# Interface mutations in an antibody Fv against a Streptomyces alpha/beta hydrolase

Target hydrolase: MATEVVVTAGLRYGPGGKLMDVYRPTGTPGPAPVVLLWHGRGPDERDVLAPVARAAAELGVLVLVPDWRPDAPDGGRTHLMESAAFVRQRVAGLGGDPGRVVLAGWSRGGKAAVGSR

Starting Fv: VH: QVQLVQSGAEVKETGESLNISCKVSGNFFVFYAISWVRQMPGNGLEWMGRIDLAFSEINYRPSFQGHVTISADKSTSTAYLQWRSLKASDTAMYYCARGPPKGIRFEDPEFNTPIWGQGTMVTVSS VL: EIVMTQSPLTLPVTPGAPASISCRSSQSLVDSDGDILLDWYLQKPGQSPQLLIYLASNRASGVPDRFSGSGSGTDFTLKISRVEAEDVGVYYCMQDLGSVDFGQGTRLEIK

The site centred on a target strand, Val102 to Trp106. CDR-H3 of the heavy chain (HC) paired with its backbone, CDR-H1 covered a hydrophobic patch around target Val35, Val52 and Ala56, and the light chain (LC) reached target Lys111. Residues were numbered sequentially along each chain, not by an antibody scheme. All structures and binding effects were computed, and none was measured. Each trial started from the best design so far, called the baseline.

## Trial 1: HC Val30Pro

HC Val30, in CDR-H1, rested against Ala55 and Ala56 of a target helix. With proline there, the Fv was predicted to bind more weakly. Proline kept both contacts and added target Leu59, and HC Asp108 gained a salt bridge to target Arg117, but HC Asn27 lost its hydrogen bond to the Leu59 backbone. The rigid ring may have strained the loop.

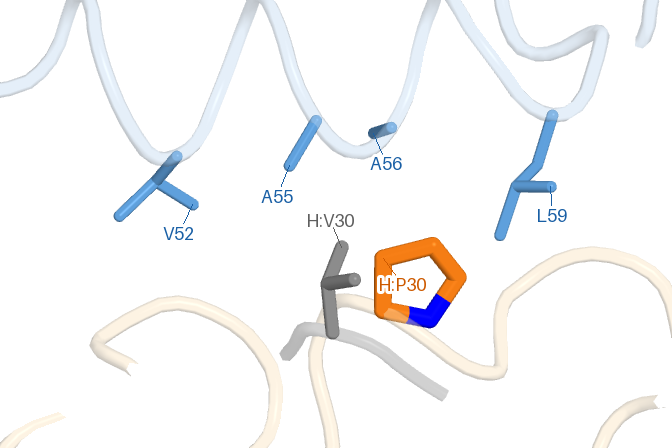
HC Val30Pro (old side chain gray, new orange) beside target Val52, Ala55, Ala56 and Leu59 (blue). Each close-up shows one of several predicted models, with close polar atoms joined by dashes; the text follows the consensus of the predictions, so the two can differ.

## Trial 2: HC Phe55Asn, Arg105Lys and Glu107Arg

HC Phe55, in CDR-H2, touched target Leu49 and Trp106. In CDR-H3, Arg105 and Glu107 made backbone hydrogen bonds to target Gly105 and Leu103, respectively. The triple mutant was predicted to bind much more weakly. It could not be placed reliably, and no single mutation could be blamed.

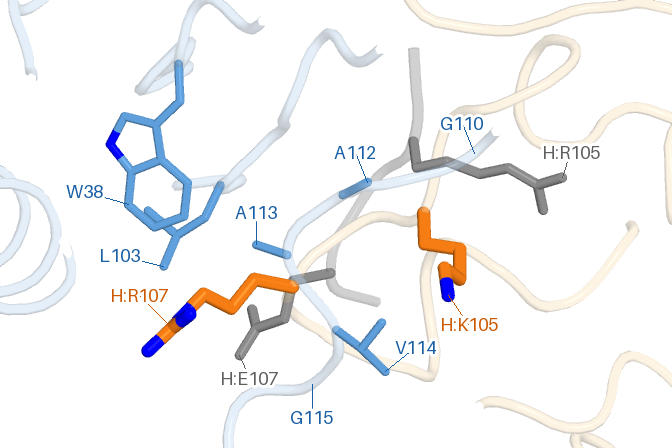
HC Glu107Arg and Arg105Lys near target Leu103, Gly110, Ala113 and Val114.

## Trial 3: HC Pro109Trp

Tryptophan replaced HC Pro109, a CDR-H3 residue lying against target Arg117. This variant was predicted to bind more weakly. The indole only grazed target Val114 and Arg117, suggesting that it found no pocket to make up for the lost proline contact.

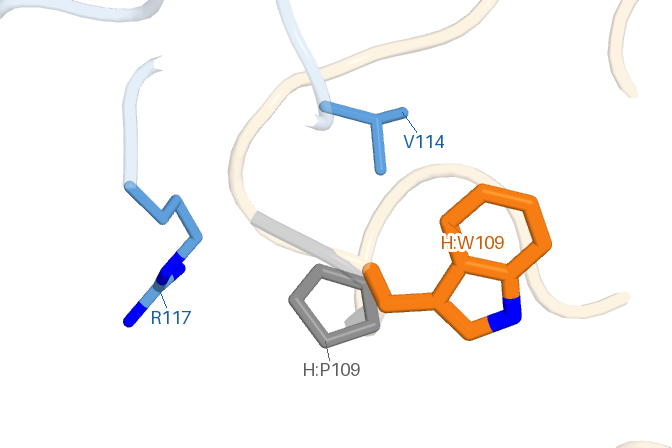
HC Pro109Trp with target Val114 and Arg117.

## Trial 4: HC Phe28Asn, Phe106Met and Pro109Leu

HC Phe28 contacted target Val35, Val61 and Val102; HC Phe106 covered target Val102 and Ala104; and HC Pro109 met target Arg117. Mutating all three gave an Fv predicted to bind far more weakly, with no dependable pose. Removing two aromatic rings from around target Val102 was a plausible cause, although the mutations were not separated.

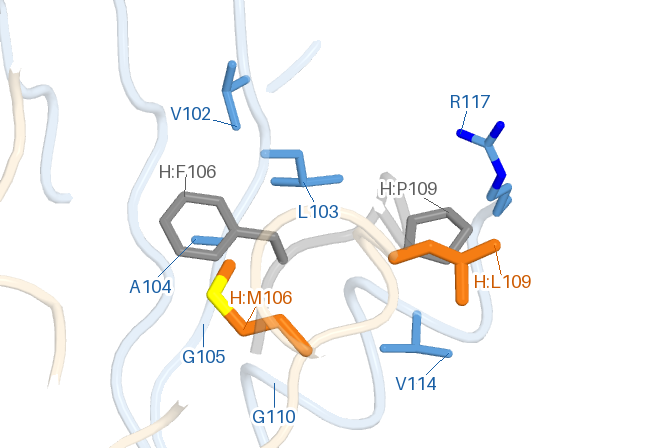
HC Phe106Met and Pro109Leu, overlaid on the baseline pose, near target Val102, Ala104 and Arg117.

## Trial 5: LC Asp33Thr

LC Asp33, in CDR-L1, lay against target Lys111 and hydrogen-bonded to it through the backbone. The threonine mutant was predicted to bind much more weakly. Its contacts were uncertain, but losing a negative charge beside the lysine may have mattered.

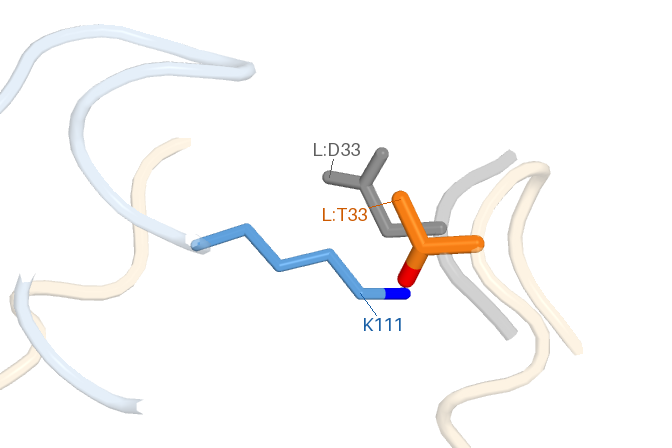
LC Asp33Thr, overlaid on the baseline pose, beside target Lys111.

## Trial 6: HC Ile104His

HC Ile104, in CDR-H3, leaned on target Trp106. With histidine in its place, the Fv was predicted to bind far more weakly, and no reliable complex emerged. The polar imidazole probably suited this hydrophobic surface less than an aliphatic chain did.

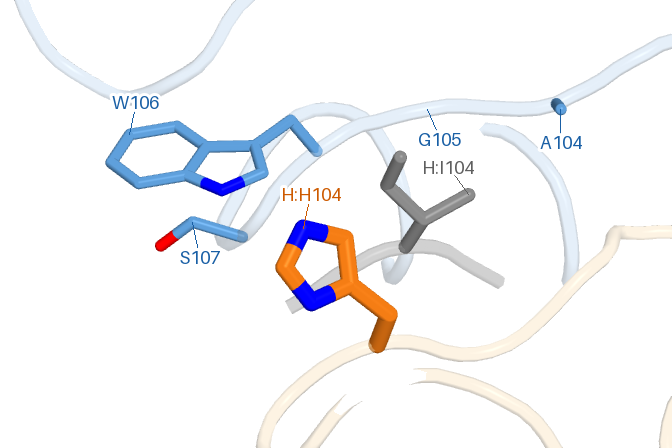
HC Ile104His, overlaid on the baseline pose, along target Ala104 to Ser107.

## Trial 7: HC Val30Tyr, Gly103Met and Arg105Val

HC Val30 touched target Ala55 and Ala56, while HC Gly103 and Arg105 paired with the backbone of target Ser107 and Gly105. The combined mutant was predicted to bind much more weakly and lacked a well-defined pose. Crowding at the helix or disturbed strand pairing could have contributed.

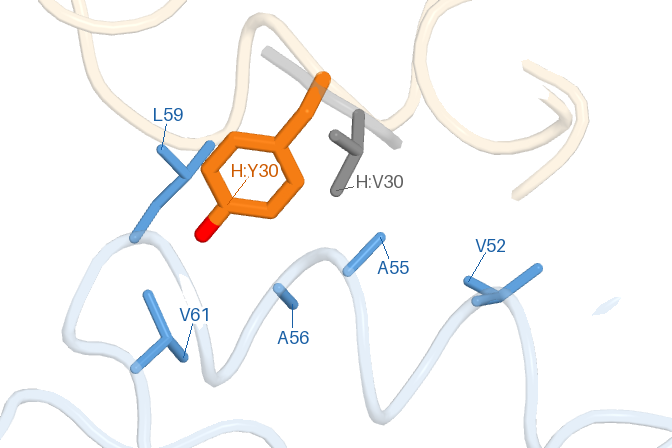
HC Val30Tyr near target Val52, Ala55, Ala56, Leu59 and Val61.

## Trial 8: HC Pro101Leu

HC Pro101, in CDR-H3, had no consistent contact with the target. The leucine variant was predicted to bind more tightly and became the baseline. Leucine reached target Trp106, and LC Asp33 gained a hydrogen bond to target Ser107, although HC Asn27 lost its bond to target Leu59. Extra nonpolar cover for the indole likely helped, perhaps along with a freer backbone.

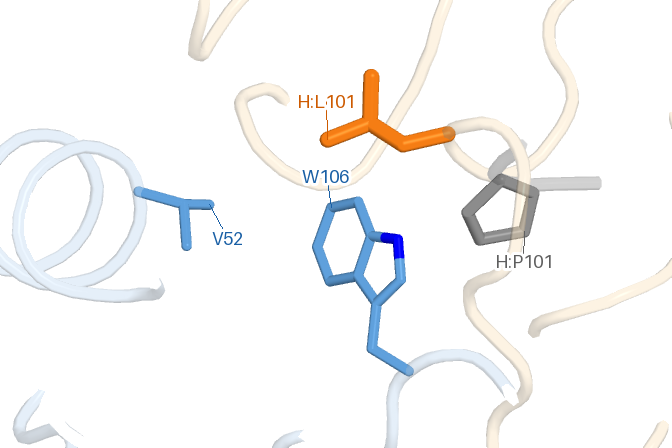
HC Pro101Leu with target Val52 and Trp106.

## Trial 9: HC Phe106Trp

HC Phe106, over target Val102 and Ala104, was enlarged to tryptophan. The Fv was predicted to bind about as tightly as before, and the mutation was not kept. The larger ring also reached target Val35, but HC Glu107 lost a backbone hydrogen bond to target Arg117, possibly cancelling the gain.

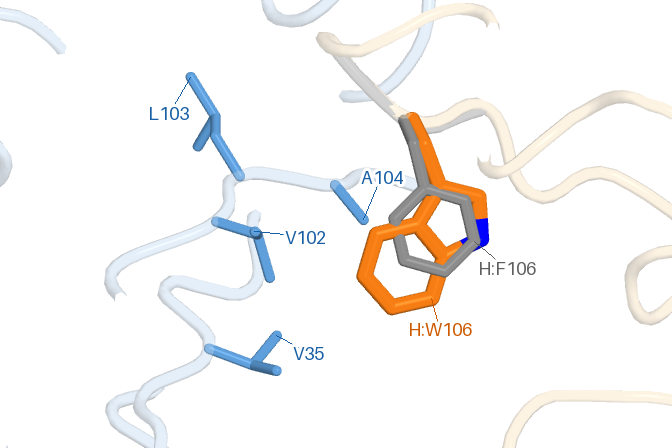
HC Phe106Trp with target Val35, Val102, Leu103 and Ala104.

## Trial 10: HC Phe106Pro

The same phenylalanine, still on target Val102 and Ala104, was changed to proline. This mutant was predicted to bind far more weakly and could not be positioned with confidence. Proline removed the aromatic surface and probably distorted the backbone between two strand-pairing residues.

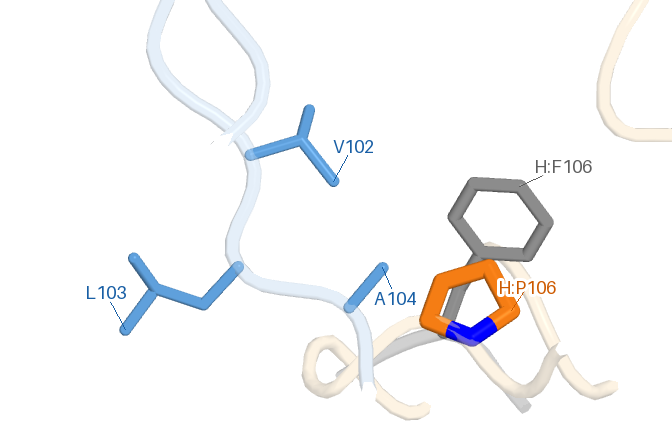
HC Phe106Pro with target Val102, Leu103 and Ala104.

## Trial 11: HC Ile104Leu

In this baseline, HC Ile104 touched target Ala104 and Trp106. Exchanging it for leucine gave a design predicted to bind more tightly, which was carried forward. Leucine lay against target Gly105 and Trp106. Moving the branch one carbon outward may have improved the fit while preserving hydrophobicity.

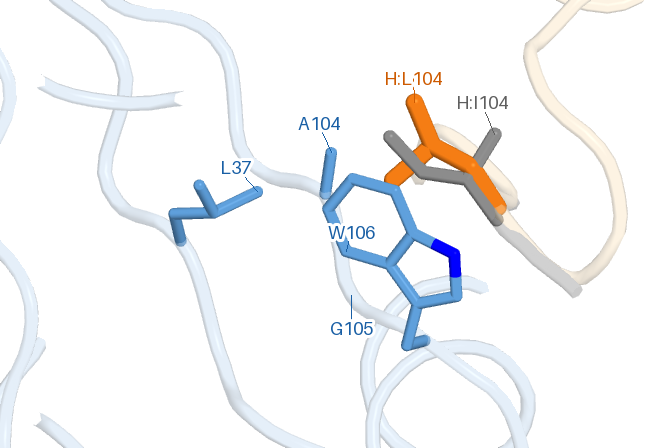
HC Ile104Leu with target Leu37, Ala104, Gly105 and Trp106.

## Trial 12: HC Phe28Leu, Phe55Asn and Arg105Lys

HC Phe28 contacted target Val35, Val61 and Val102, whereas HC Phe55 now only brushed target Val52. HC Arg105 paired with target Gly105 and touched Gly110 and Val114 of the target. The triple mutant was predicted to bind more tightly, and all three mutations entered the baseline.

HC Leu28 kept target Val61 and Val102 but lost Val35, HC Asn55 made no stable contact, and HC Lys105 reproduced the arginine's contacts. These changes did not explain the gain, and no one mutation could be credited. Two had appeared in trial 2, so they were acceptable at least in this setting.

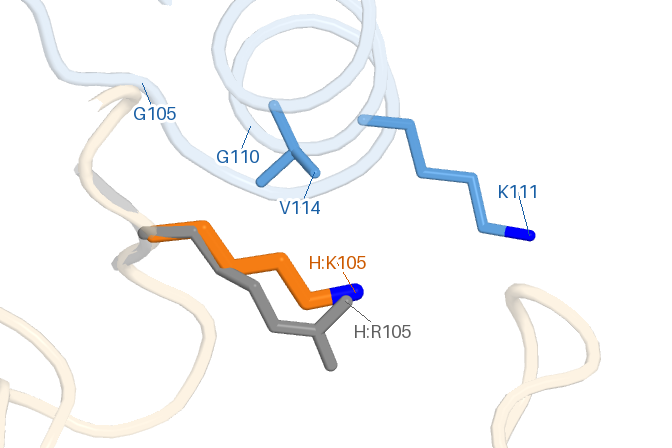
HC Arg105Lys with target Gly105, Gly110, Lys111 and Val114.

## Trial 13: HC Leu104Asp

Aspartate replaced HC Leu104, which by now spanned target Ala104, Gly105 and Trp106. The resulting Fv was predicted to bind much more weakly, with no trustworthy pose. Burying a carboxylate on this nonpolar face was probably costly, in keeping with the histidine result.

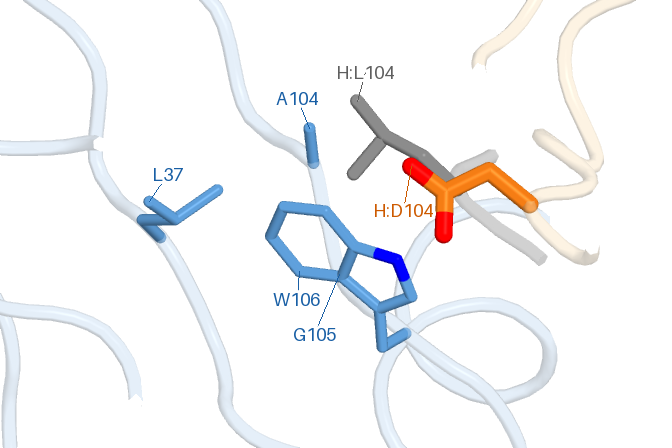
HC Leu104Asp, overlaid on the baseline pose, near target Leu37, Ala104, Gly105 and Trp106.

## Trial 14: HC Glu107Gln

HC Glu107 paired with the backbone of target Leu103 and lay against target Leu103, Ala113 and Arg117. Glutamine left predicted binding essentially unchanged and was not adopted. It kept those contacts and added hydrogen bonds to target Ser116 and Arg117, perhaps offset by loss of the salt bridge from HC Asp108 to that arginine.

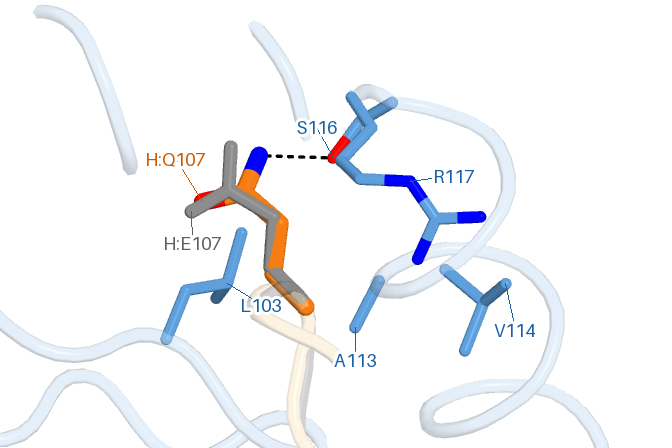
HC Glu107Gln with target Leu103, Ala113, Ser116 and Arg117.

## Trial 15: HC Phe31Trp

HC Phe31, in CDR-H1, sat among target Val35, Leu37, Val52 and Ala56. The tryptophan variant was predicted to bind far more weakly. The indole kept these neighbours and added target Val63, and HC Val30 reached target Leu59. However, HC Leu28 lost target Val61 and HC Leu104 lost target Ala104, suggesting that the bulkier ring displaced adjacent packing.

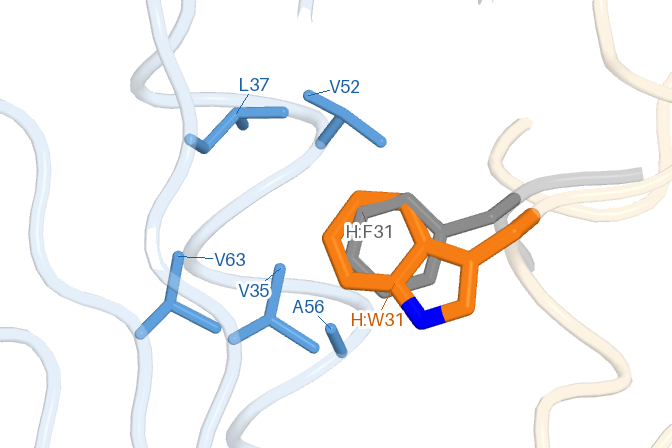
HC Phe31Trp with target Val35, Leu37, Val52, Ala56 and Val63.

## Trial 16: HC Val30Ala

HC Val30, on target Ala55 and Ala56, was shortened to alanine. The mutant was predicted to bind about as tightly as the baseline, which was retained. Alanine kept both contacts and HC Phe29 reached target Leu59, while HC Gly103 lost its backbone bond to target Ser107. A methyl group appeared sufficient here.

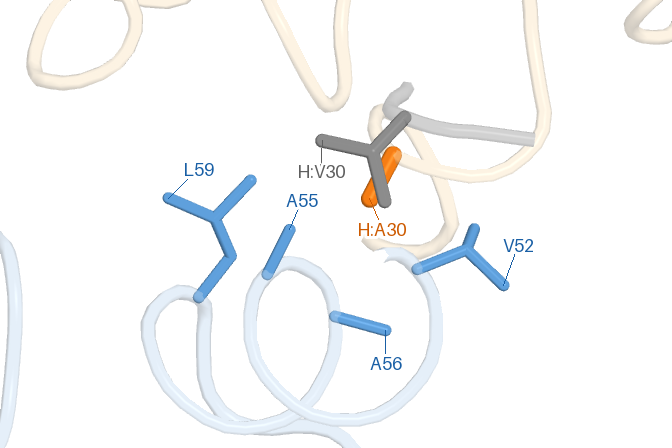
HC Val30Ala with target Val52, Ala55, Ala56 and Leu59.

## Trial 17: HC Glu107Arg

Arginine reversed the charge of HC Glu107, next to target Leu103, Ala113 and Arg117. Predicted binding barely moved, and glutamate stayed. Arginine preserved the backbone bond and packing, although HC Leu28 lost target Val61 and HC Asp108 lost its salt bridge. The position seemed to depend more on backbone than on charge. Each mutation of trial 2 had now been tolerated elsewhere, implicating their combination or the earlier background.

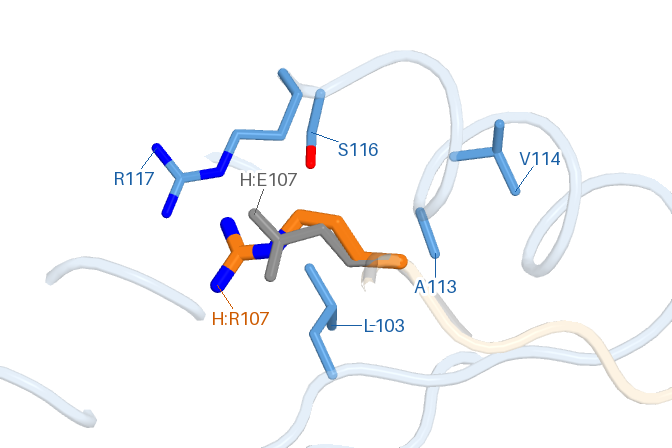
HC Glu107Arg with target Leu103, Ala113, Ser116 and Arg117.

## The resulting design and the target's preferences

Best design: VH: QVQLVQSGAEVKETGESLNISCKVSGNLFVFYAISWVRQMPGNGLEWMGRIDLANSEINYRPSFQGHVTISADKSTSTAYLQWRSLKASDTAMYYCARGPLKGLKFEDPEFNTPIWGQGTMVTVSS VL: EIVMTQSPLTLPVTPGAPASISCRSSQSLVDSDGDILLDWYLQKPGQSPQLLIYLASNRASGVPDRFSGSGSGTDFTLKISRVEAEDVGVYYCMQDLGSVDFGQGTRLEIK

This Fv, from trial 12, carried HC Phe28Leu, Phe55Asn, Pro101Leu, Ile104Leu and Arg105Lys. It was predicted to bind much more tightly than the starting design, through a confidently modelled interface.

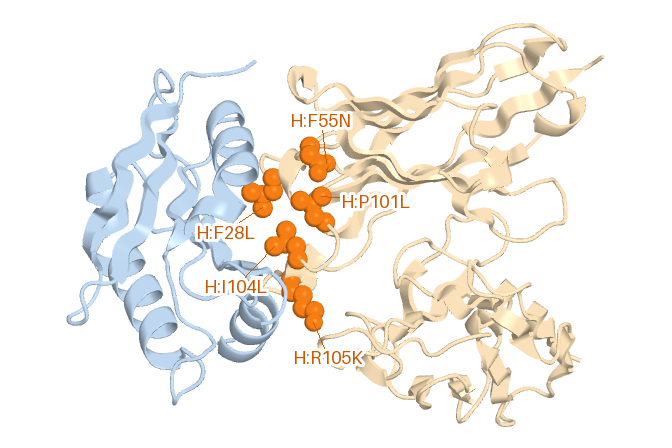
The whole complex, with the target pale blue, the Fv pale orange and the mutated side chains as orange spheres.

The predictions favored a CDR-H3 that paired with the target backbone through HC positions 103, 105 and 107, with leucines at HC 101 and 104 against target Trp106 and an aromatic ring at HC 106 over target Val102 and Ala104. On the neighbouring hydrophobic patch, they favored phenylalanine at HC 31, a nonpolar residue at HC 28 and valine or alanine at HC 30. Aspartates complemented the basic edge, with LC Asp33 and Asp35 at target Lys111 and HC Asp108 at target Arg117. HC 105 accepted lysine or arginine, and HC 107 accepted long polar side chains regardless of charge.

The predictions disfavored polar residues at HC 104, proline at HC 30 or 106, tryptophan at HC 31 or 109, and threonine at LC 33. Overall, they favored closely fitting hydrophobic side chains over added bulk.